# A nanobody against the probable GTP-binding protein EngB

The target is the probable GTP-binding protein EngB from Lactobacillus delbrueckii subsp. bulgaricus.

Target sequence: MIINQSEFSVSAVKASQYPEGGLDEIALAGRSNVGKSSFINTLLQRKNLARTSSSPGKTQTLNFYRVDSDQADFYLVDVPGYGYAKVSKKQREEFGEMIQDYLETRAYLKGLILMIDGRHEPTVDDIAMYDYAQYLNLPILLVATKMDKIKKNAFNKTEAAFRKHLNLNKDNVTFLPFSSVTKLNVDQVKDWIQARLYEE

Starting nanobody, numbered sequentially along the chain: EVQLVESGGRLVRTGGSLRLSCAASGLTSRTMAESWFRQAPGKEREVVADILIISDYTWHADFVKGRFTISRDNAKNTVYLQMNSLKPEDTAVYYCARATGIFPSQPDHWGQGTQVTVSS

Co-folded model of the target and the binder:
Amino acid sequence: MIINQSEFSVSAVKASQYPEGGLDEIALAGRSNVGKSSFINTLLQRKNLARTSSSPGKTQTLNFYRVDSDQADFYLVDVPGYGYAKVSKKQREEFGEMIQDYLETRAYLKGLILMIDGRHEPTVDDIAMYDYAQYLNLPILLVATKMDKIKKNAFNKTEAAFRKHLNLNKDNVTFLPFSSVTKLNVDQVKDWIQARLYEE
Amino acid sequence: EVQLVESGGRLVRTGGSLRLSCAASGLTSRTMAESWFRQAPGKEREVVADILIISDYTWHADFVKGRFTISRDNAKNTVYLQMNSLKPEDTAVYYCARATGIFPSQPDHWGQGTQVTVSS
């Protein structure tokens, strides 16, 4: 897969705001500060297309990035980072509803990339998101981020820790170590995305 | 307007066992996770165990691992904490909690608590 063009398309908080036209969608989720913006920019070969959120109290939205490639055109859907510390009960409920509505009802959603910091064991929130995606029977790419900060001979320990908490012996999940710094497995991420766009 | 009511806290000897219950009543809202927390005098409230409703995945804090077990009974809308090999440092008020969003780290419903006292 060769990315020809990419651009921000639209922010959405409810289904009436989702893009029209029927392009397939790949969702991207993870905790705040997992490196999601760096992942998007590295994957799409852009410097500042996705920005790291730093503004407390900002409205949380699904951000749709249109991606034109030599294989297919699609949306990469940036789900807001979870686990942000100081939000109101109302904000948490609205965030949860937005994510659940999208994941449950969107027919064009073909898979979820779930990012977890490879330096640490999965958090309960990571496991909850994984459980929810498995309950919905979504194809899952599980990405261990920041693997440039781990010695290469310790990668098996990282995968074993993830398997301990997430039960990765399922047909709908693939595990990849990743680094935005070294570009580790960027091509394998693209291969996984391409395979989702050709599935029925 | 869900109400969570803990029960089963009492005085027990070191090495003893105790089972806490947490029953929900009132209007039910969607629940994604159930948890037990505890608060010892002069200390901050800390998570003891979580159970994720979709998968029944359970997590236990290291300080209770192998001694405490969270479980639930869907028919009774009740979550339990089985506590074995109790130690004096387990003395605390125990609270059950529920999270209605996907993410269990931020519970939004709390019980009133039940006192557990472990004598030496």

All structures and binding outcomes described here are computed predictions, not measurements.

## Design 1: M32F and Q106G

The binder is changed by M32F and Q106G, and what follows for predicted binding is severe impairment relative to the starting design, the first incumbent. In CDR3, Gln106 hydrogen-bonds to the backbone of target Tyr84 and rests against Arg92; glycine does neither. In CDR1, Phe32 keeps methionine's contact with target Tyr132 and adds Tyr135, but the pose shifts and binder Ile54 loses both tyrosines. Removing a CDR3 anchor may be responsible, though the two changes cannot be separated.

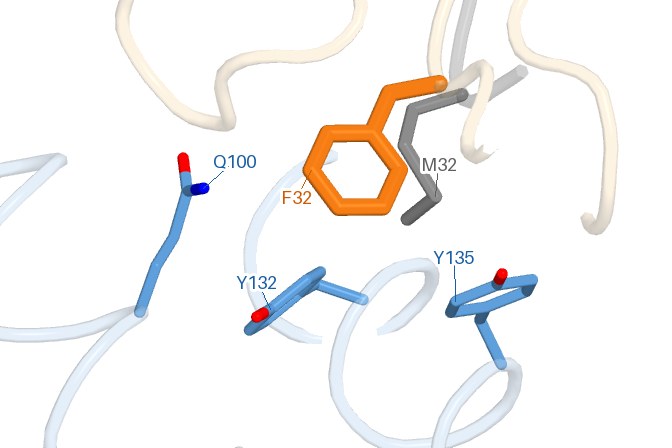
M32F near target Tyr132 and Tyr135, with the old binder laid onto the new pose, the old side chain gray, the new one orange and target residues blue. Throughout, dashed lines are the polar contacts of just the one model drawn; the discussion ignores those that don't recur across predictions.

## Design 2: R30S and I102Q

The pairing of R30S and I102Q is worth a look, because it impairs predicted binding. Binder position 30 only grazes target Gln100 in either form. Ile102 in CDR3, however, lies against target Ile99, Gln100, Ala128, Met129 and Tyr132, and glutamine retains only Met129 and Tyr132. Its neighbor Phe103 also loses target Asp125 and Met129. A polar amide probably suits this largely hydrophobic patch poorly.

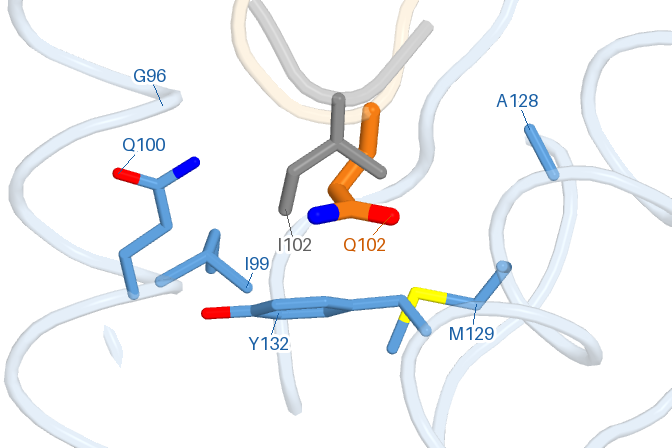
I102Q among target Ile99, Gln100, Ala128, Met129 and Tyr132.

## Design 3: Y57W and P104H

The model estimates that Y57W with P104H greatly diminishes binding. In CDR2, tryptophan keeps target Ile127 and reaches Val124, but lacks tyrosine's hydrogen bond to His165. In CDR3, Pro104 sits against target Val124 and Asp125, whereas histidine bonds to Glu93 in a shifted pose. Binder Ser105 loses its hydrogen bonds to target Asp125, suggesting that proline helps hold the loop in place, although either change could contribute.

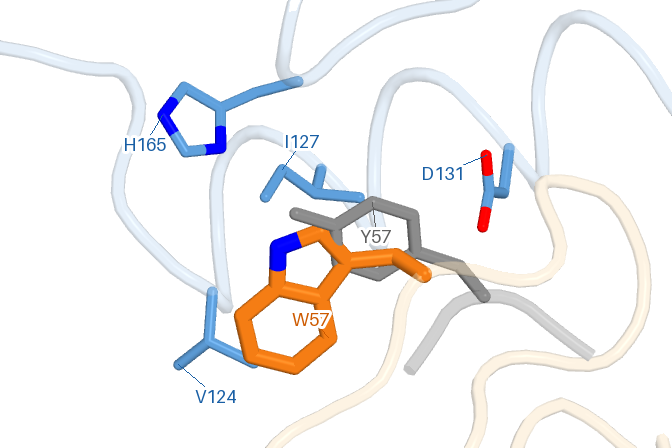
Y57W beside target Val124, Ile127 and His165.

## Design 4: R30N and A33G

Carrying R30N and A33G, the binder forms a modelled interaction that is probably weaker than the incumbent's. Asn30 merely brushes target Glu93, Glu97 and Gln100, and binder position 33, also in CDR1, has no lasting contact before or after. New contacts appear elsewhere, including a salt bridge from binder Glu1 to target Lys89, so the contacts do not explain the likely decline.

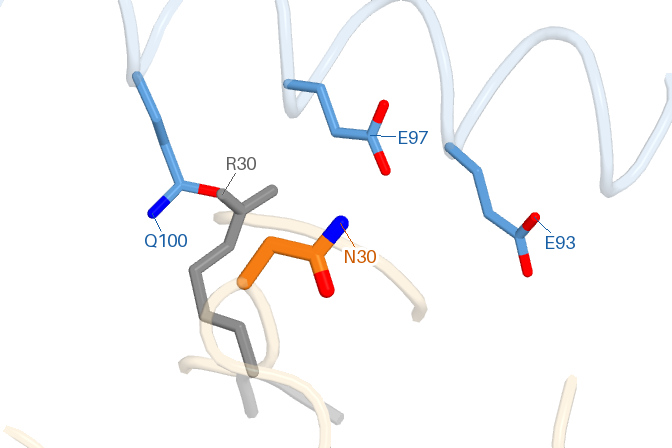
R30N near target Glu93, Glu97 and Gln100, with the old binder laid onto the new pose.

## Design 5: Y57L and F103M

The binder receives Y57L and F103M, and the predicted consequence is a large loss of binding. In the incumbent, Tyr57 touches target Ile127 and bonds to His165, while Phe103 nestles among target Tyr82, Phe95, Asp125 and Met129. The altered binder cannot be placed reliably, so its contacts are unknown. Losing both aromatic rings may remove too much support at once.

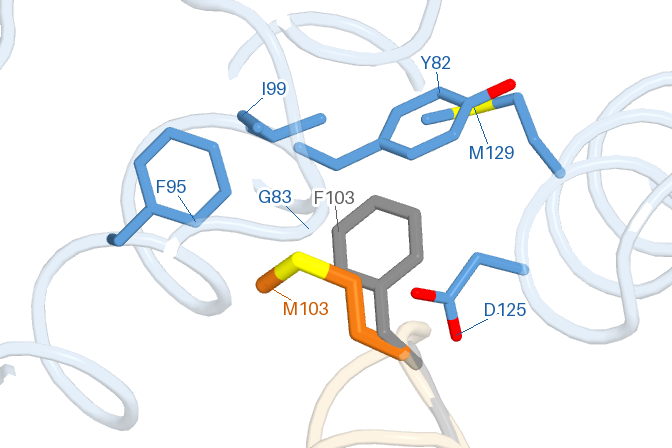
F103M with target Tyr82, Phe95, Asp125 and Met129.

## Design 6: S55H

S55H merits attention, because it sharply impairs computed binding. Ser55 in CDR2 hydrogen-bonds to target Asp131. Histidine bonds to that residue's backbone instead and leans on target Tyr135, while binder Phe103 loses target Phe95. Since this change stands alone, the penalty belongs to position 55. A small hydroxyl probably fits beside the aspartate in a way that a bulky ring cannot.

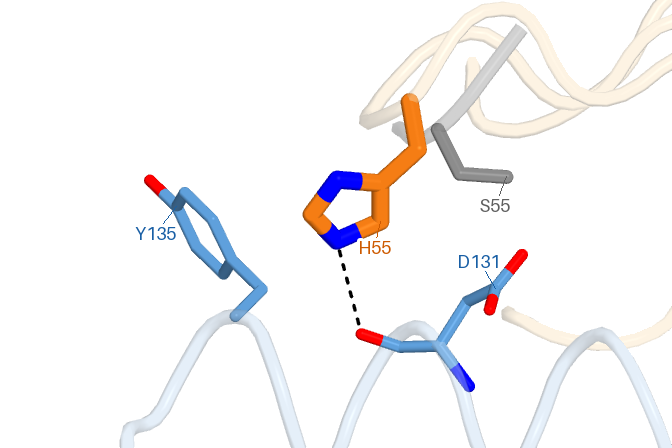
S55H beside target Asp131 and Tyr135.

## Design 7: D56G and Q106S

By the model's estimate, D56G with Q106S probably diminishes binding. Binder position 56 has no stable partner on the target in either form. Ser106 hydrogen-bonds to target Arg92 but gives up glutamine's bond to the Tyr84 backbone, perhaps for lack of reach. Binder Ile54 and Phe103 also lose target Tyr132 and Phe95, respectively.

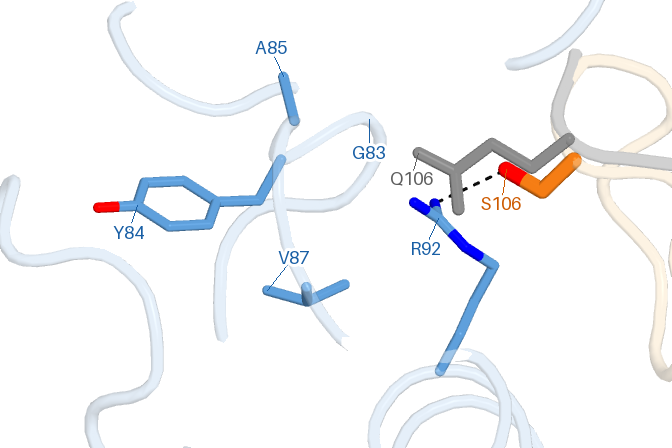
Q106S near target Gly83, Tyr84 and Arg92.

## Design 8: Q106Y

Carrying Q106Y, the binder forms an interaction predicted to be stronger than the incumbent's. Tyrosine still hydrogen-bonds to the target's loop backbone, now at Gly83 in place of Tyr84, and it lies against Phe95 as well as Arg92. The ring plausibly covers more surface while preserving a polar link. Q106Y is carried forward in the new incumbent.

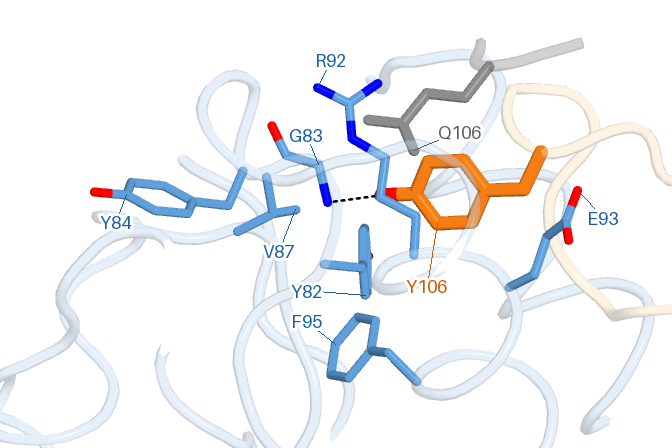
Q106Y among target Gly83, Tyr84, Arg92 and Phe95.

## Design 9: S55H and W59G

The binder is changed by S55H and W59G, and what follows is a steep fall in predicted binding. His55 touches target Asp131 without serine's hydrogen bond, and Gly59 in CDR2 abandons tryptophan's contact with target Val124. Because S55H is already very costly alone, the value of Trp59 remains uncertain.

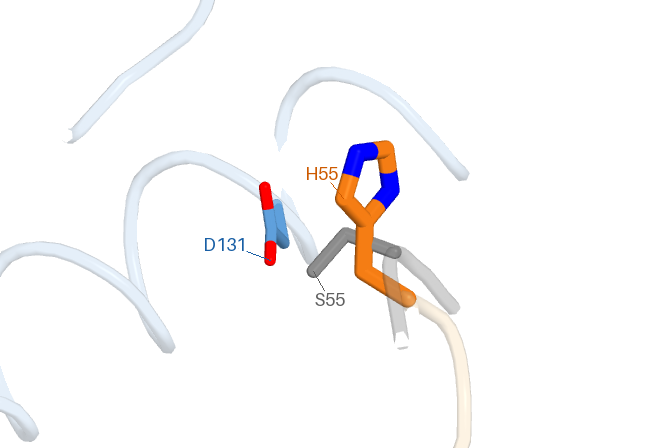
S55H beside target Asp131.

## Design 10: R30E and Y106W

R30E with Y106W is worth a look, because it leaves predicted binding about where it is. Glu30 forfeits the salt bridge that the incumbent's Arg30 makes with target Glu104. Trp106 preserves the bond to the target's Gly83 backbone and the contacts with Arg92 and Phe95, and adds Val87. Another large aromatic residue seems acceptable here, though a gain and a loss might cancel. The incumbent stays.

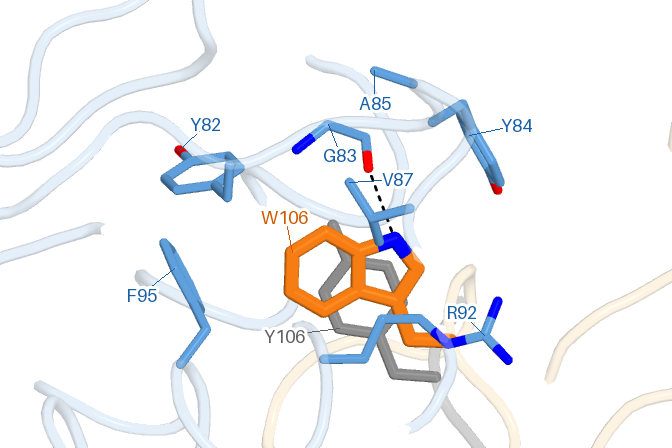
Y106W among target Gly83, Val87, Arg92 and Phe95.

## Design 11: I53D and Y106F

The model estimates that I53D with Y106F leaves binding essentially unchanged. Neither residue at binder position 53 engages the target steadily. Phe106 has no hydroxyl to bond with target Gly83, yet still lies against Gly83, Arg92 and Phe95. This suggests that the ring matters more than the hydrogen bond in this setting. Neither change is kept.

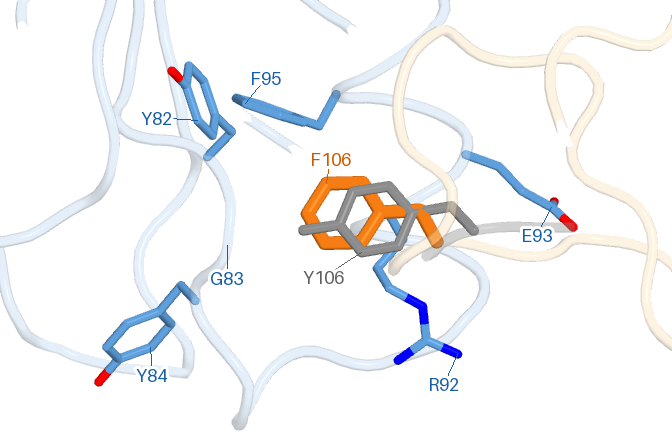
Y106F beside target Gly83, Arg92 and Phe95.

## Design 12: L52N and F103E

With L52N and F103E, the binder's modelled interaction is far weaker than the incumbent's. Leu52 in CDR2 covers target Val124, Ile127 and Ala128, all of which asparagine leaves. Glu103 gains a salt bridge to target Arg92 and a bond to the Gly83 backbone, but loses Ile99 and Met129 and brings its negative charge close to Asp125. The pose shifts, and binder Met32 and Ile54 come off target Tyr132. The new polar links apparently cannot offset lost hydrophobic contact and charge repulsion.

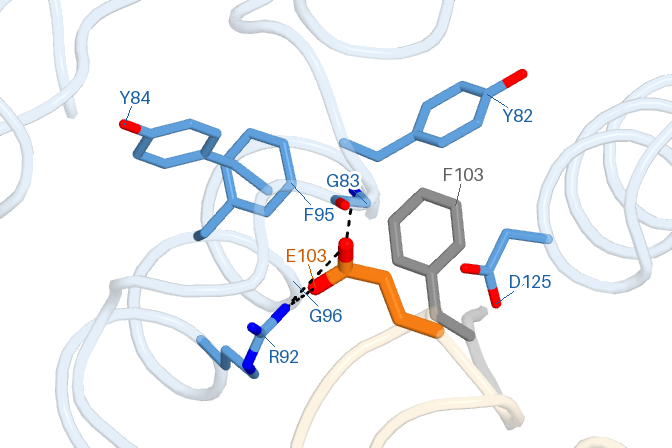
F103E among target Tyr82, Gly83, Arg92 and Asp125.

## Design 13: M32F and I54L

The binder takes on M32F and I54L, and what follows for predicted binding is enhancement. The partners stay the same: Phe32 meets target Tyr132, and Leu54 meets target Asp131, Tyr132 and Tyr135. The backbone of binder Ile102 gains a hydrogen bond to target Gln100, while its contact with Ala128 lapses. A closer fit around the tyrosines is plausible, but neither change can be credited alone. Both join the incumbent, showing that Phe32, also present in design 1, can be accommodated.

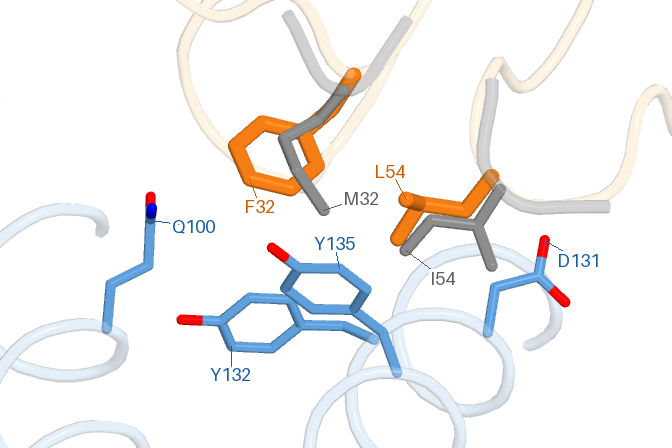
I54L and M32F near target Gln100, Asp131, Tyr132 and Tyr135.

## Design 14: F103M and Y106Q

F103M with Y106Q deserves a look, because it impairs modelled binding. Met103 keeps target Tyr82, Asp125 and Met129 but loses Phe95. Gln106 keeps target Arg92 but loses both Phe95 and the bond to Gly83. The result agrees with design 8 and suggests that covering target Phe95 is useful.

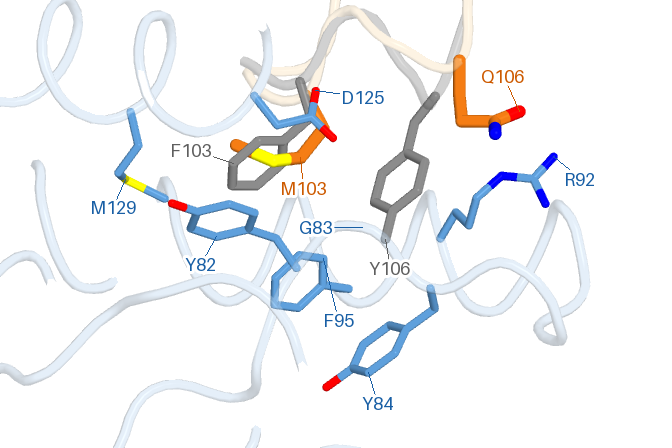
F103M and Y106Q with target Tyr82, Arg92, Phe95 and Met129.

## Design 15: L54I and F103P

The model estimates that L54I with F103P makes little difference to binding. Ile54 has the same target partners as leucine, and Pro103 retains target Tyr82, Phe95, Asp125 and Met129. Binder position 103 therefore seems not to require aromaticity, since a compact nonpolar ring reaches the same residues. Binder Tyr106 loses target Phe95 without evident net cost. The incumbent is retained.

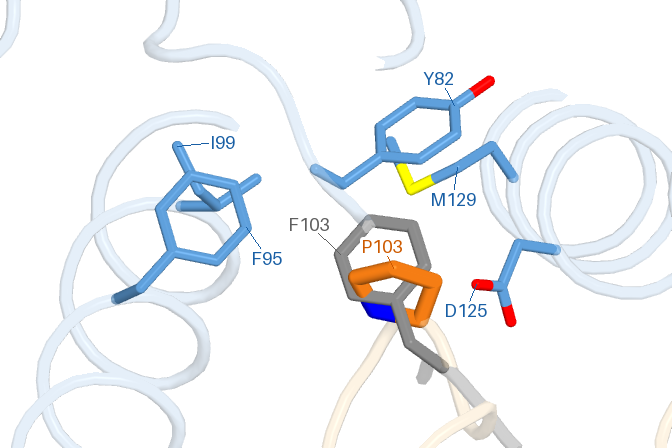
F103P among target Tyr82, Phe95, Asp125 and Met129.

## Design 16: L54I and Y106F

Carrying L54I and Y106F, the binder forms a predicted interaction that is probably weaker than the incumbent's. Ile54 loses target Tyr132, and Phe106 holds only target Arg92. Binder Pro104 also leaves target Asp125, and binder Ser105 loses its backbone hydrogen bond to that residue. Each change appears in an earlier neutral design, so tolerance may depend on the surrounding sequence.

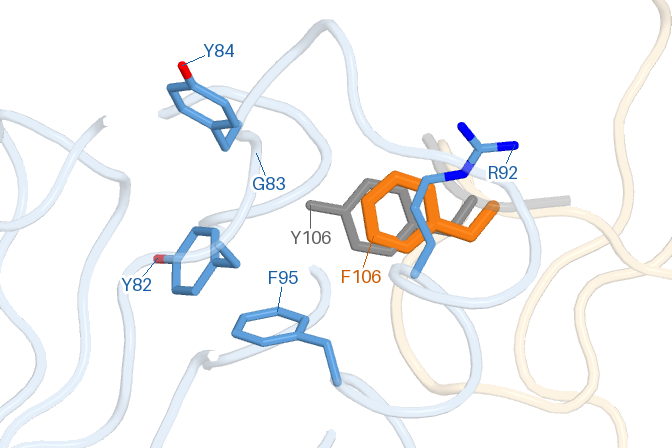
Y106F near target Gly83, Arg92 and Phe95.

## Design 17: S29G and A33S

The binder is changed by S29G and A33S, and a slight enhancement of predicted binding follows. Neither CDR1 position touches the target consistently, before or after, and binder Ile102 loses its backbone bond to target Gln100. The contacts do not account for the gain, although an effect on loop shape is possible. Both changes are kept.

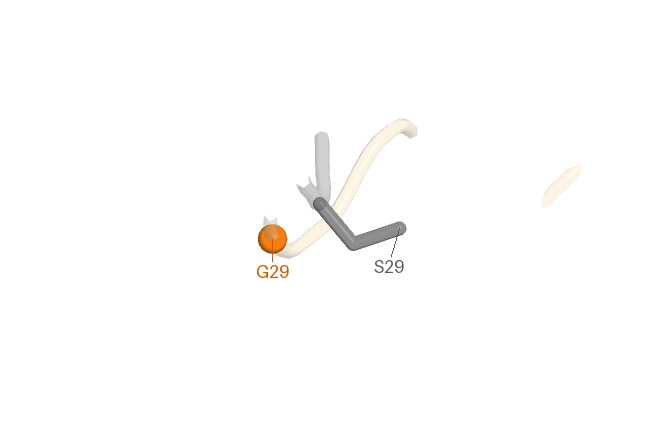
S29G, with no target residue close enough to be drawn.

## The resulting binder

Design 17 is the best overall, combining S29G, M32F, A33S, I54L and Q106Y. It is predicted to bind far better than the starting nanobody, and its interface is modelled with confidence.

Final sequence: EVQLVESGGRLVRTGGSLRLSCAASGLTGRTFSESWFRQAPGKEREVVADILILSDYTWHADFVKGRFTISRDNAKNTVYLQMNSLKPEDTAVYYCARATGIFPSYPDHWGQGTQVTVSS

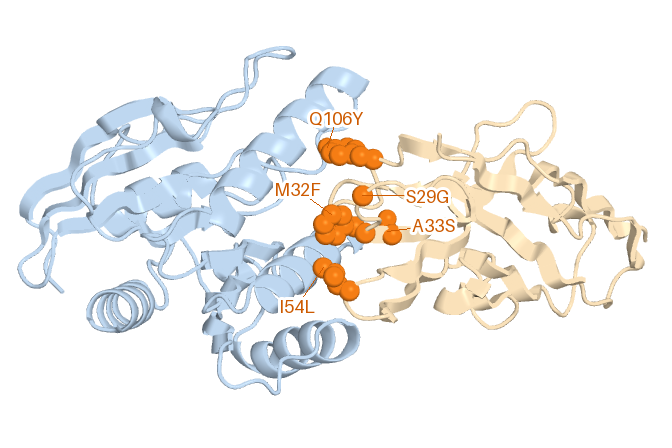
The final complex, with the target pale blue, the binder pale orange and side chains that differ from the start as orange spheres.

## What EngB wants from a binder

The predictions favor a nonpolar CDR3 core. Binder Ile102 lies by target Gln100 and Tyr132, while position 103 takes phenylalanine, or apparently proline, against target Tyr82, Phe95, Asp125 and Met129. Binder Pro104 and Ser105 hold target Asp125 through close contact and hydrogen bonds. At binder position 106, tyrosine beside target Arg92 and the Gly83 backbone gives the only gain traced to a single change; tryptophan seems tolerated, and phenylalanine less consistently so.

Along the target helix from Val124 to Tyr135, the favored binder presents hydrophobic Leu52 and Trp59, with Phe32 and Leu54 together around target Tyr132. Its polar links include a small Ser55 bonded to target Asp131 and Tyr57 bonded to target His165.

The predictions most clearly disfavor histidine at binder position 55. On the less direct evidence of paired changes, they also discourage polar or charged residues at 52, 102 and 103, very short side chains at 106, and replacement of Tyr57 or Pro104.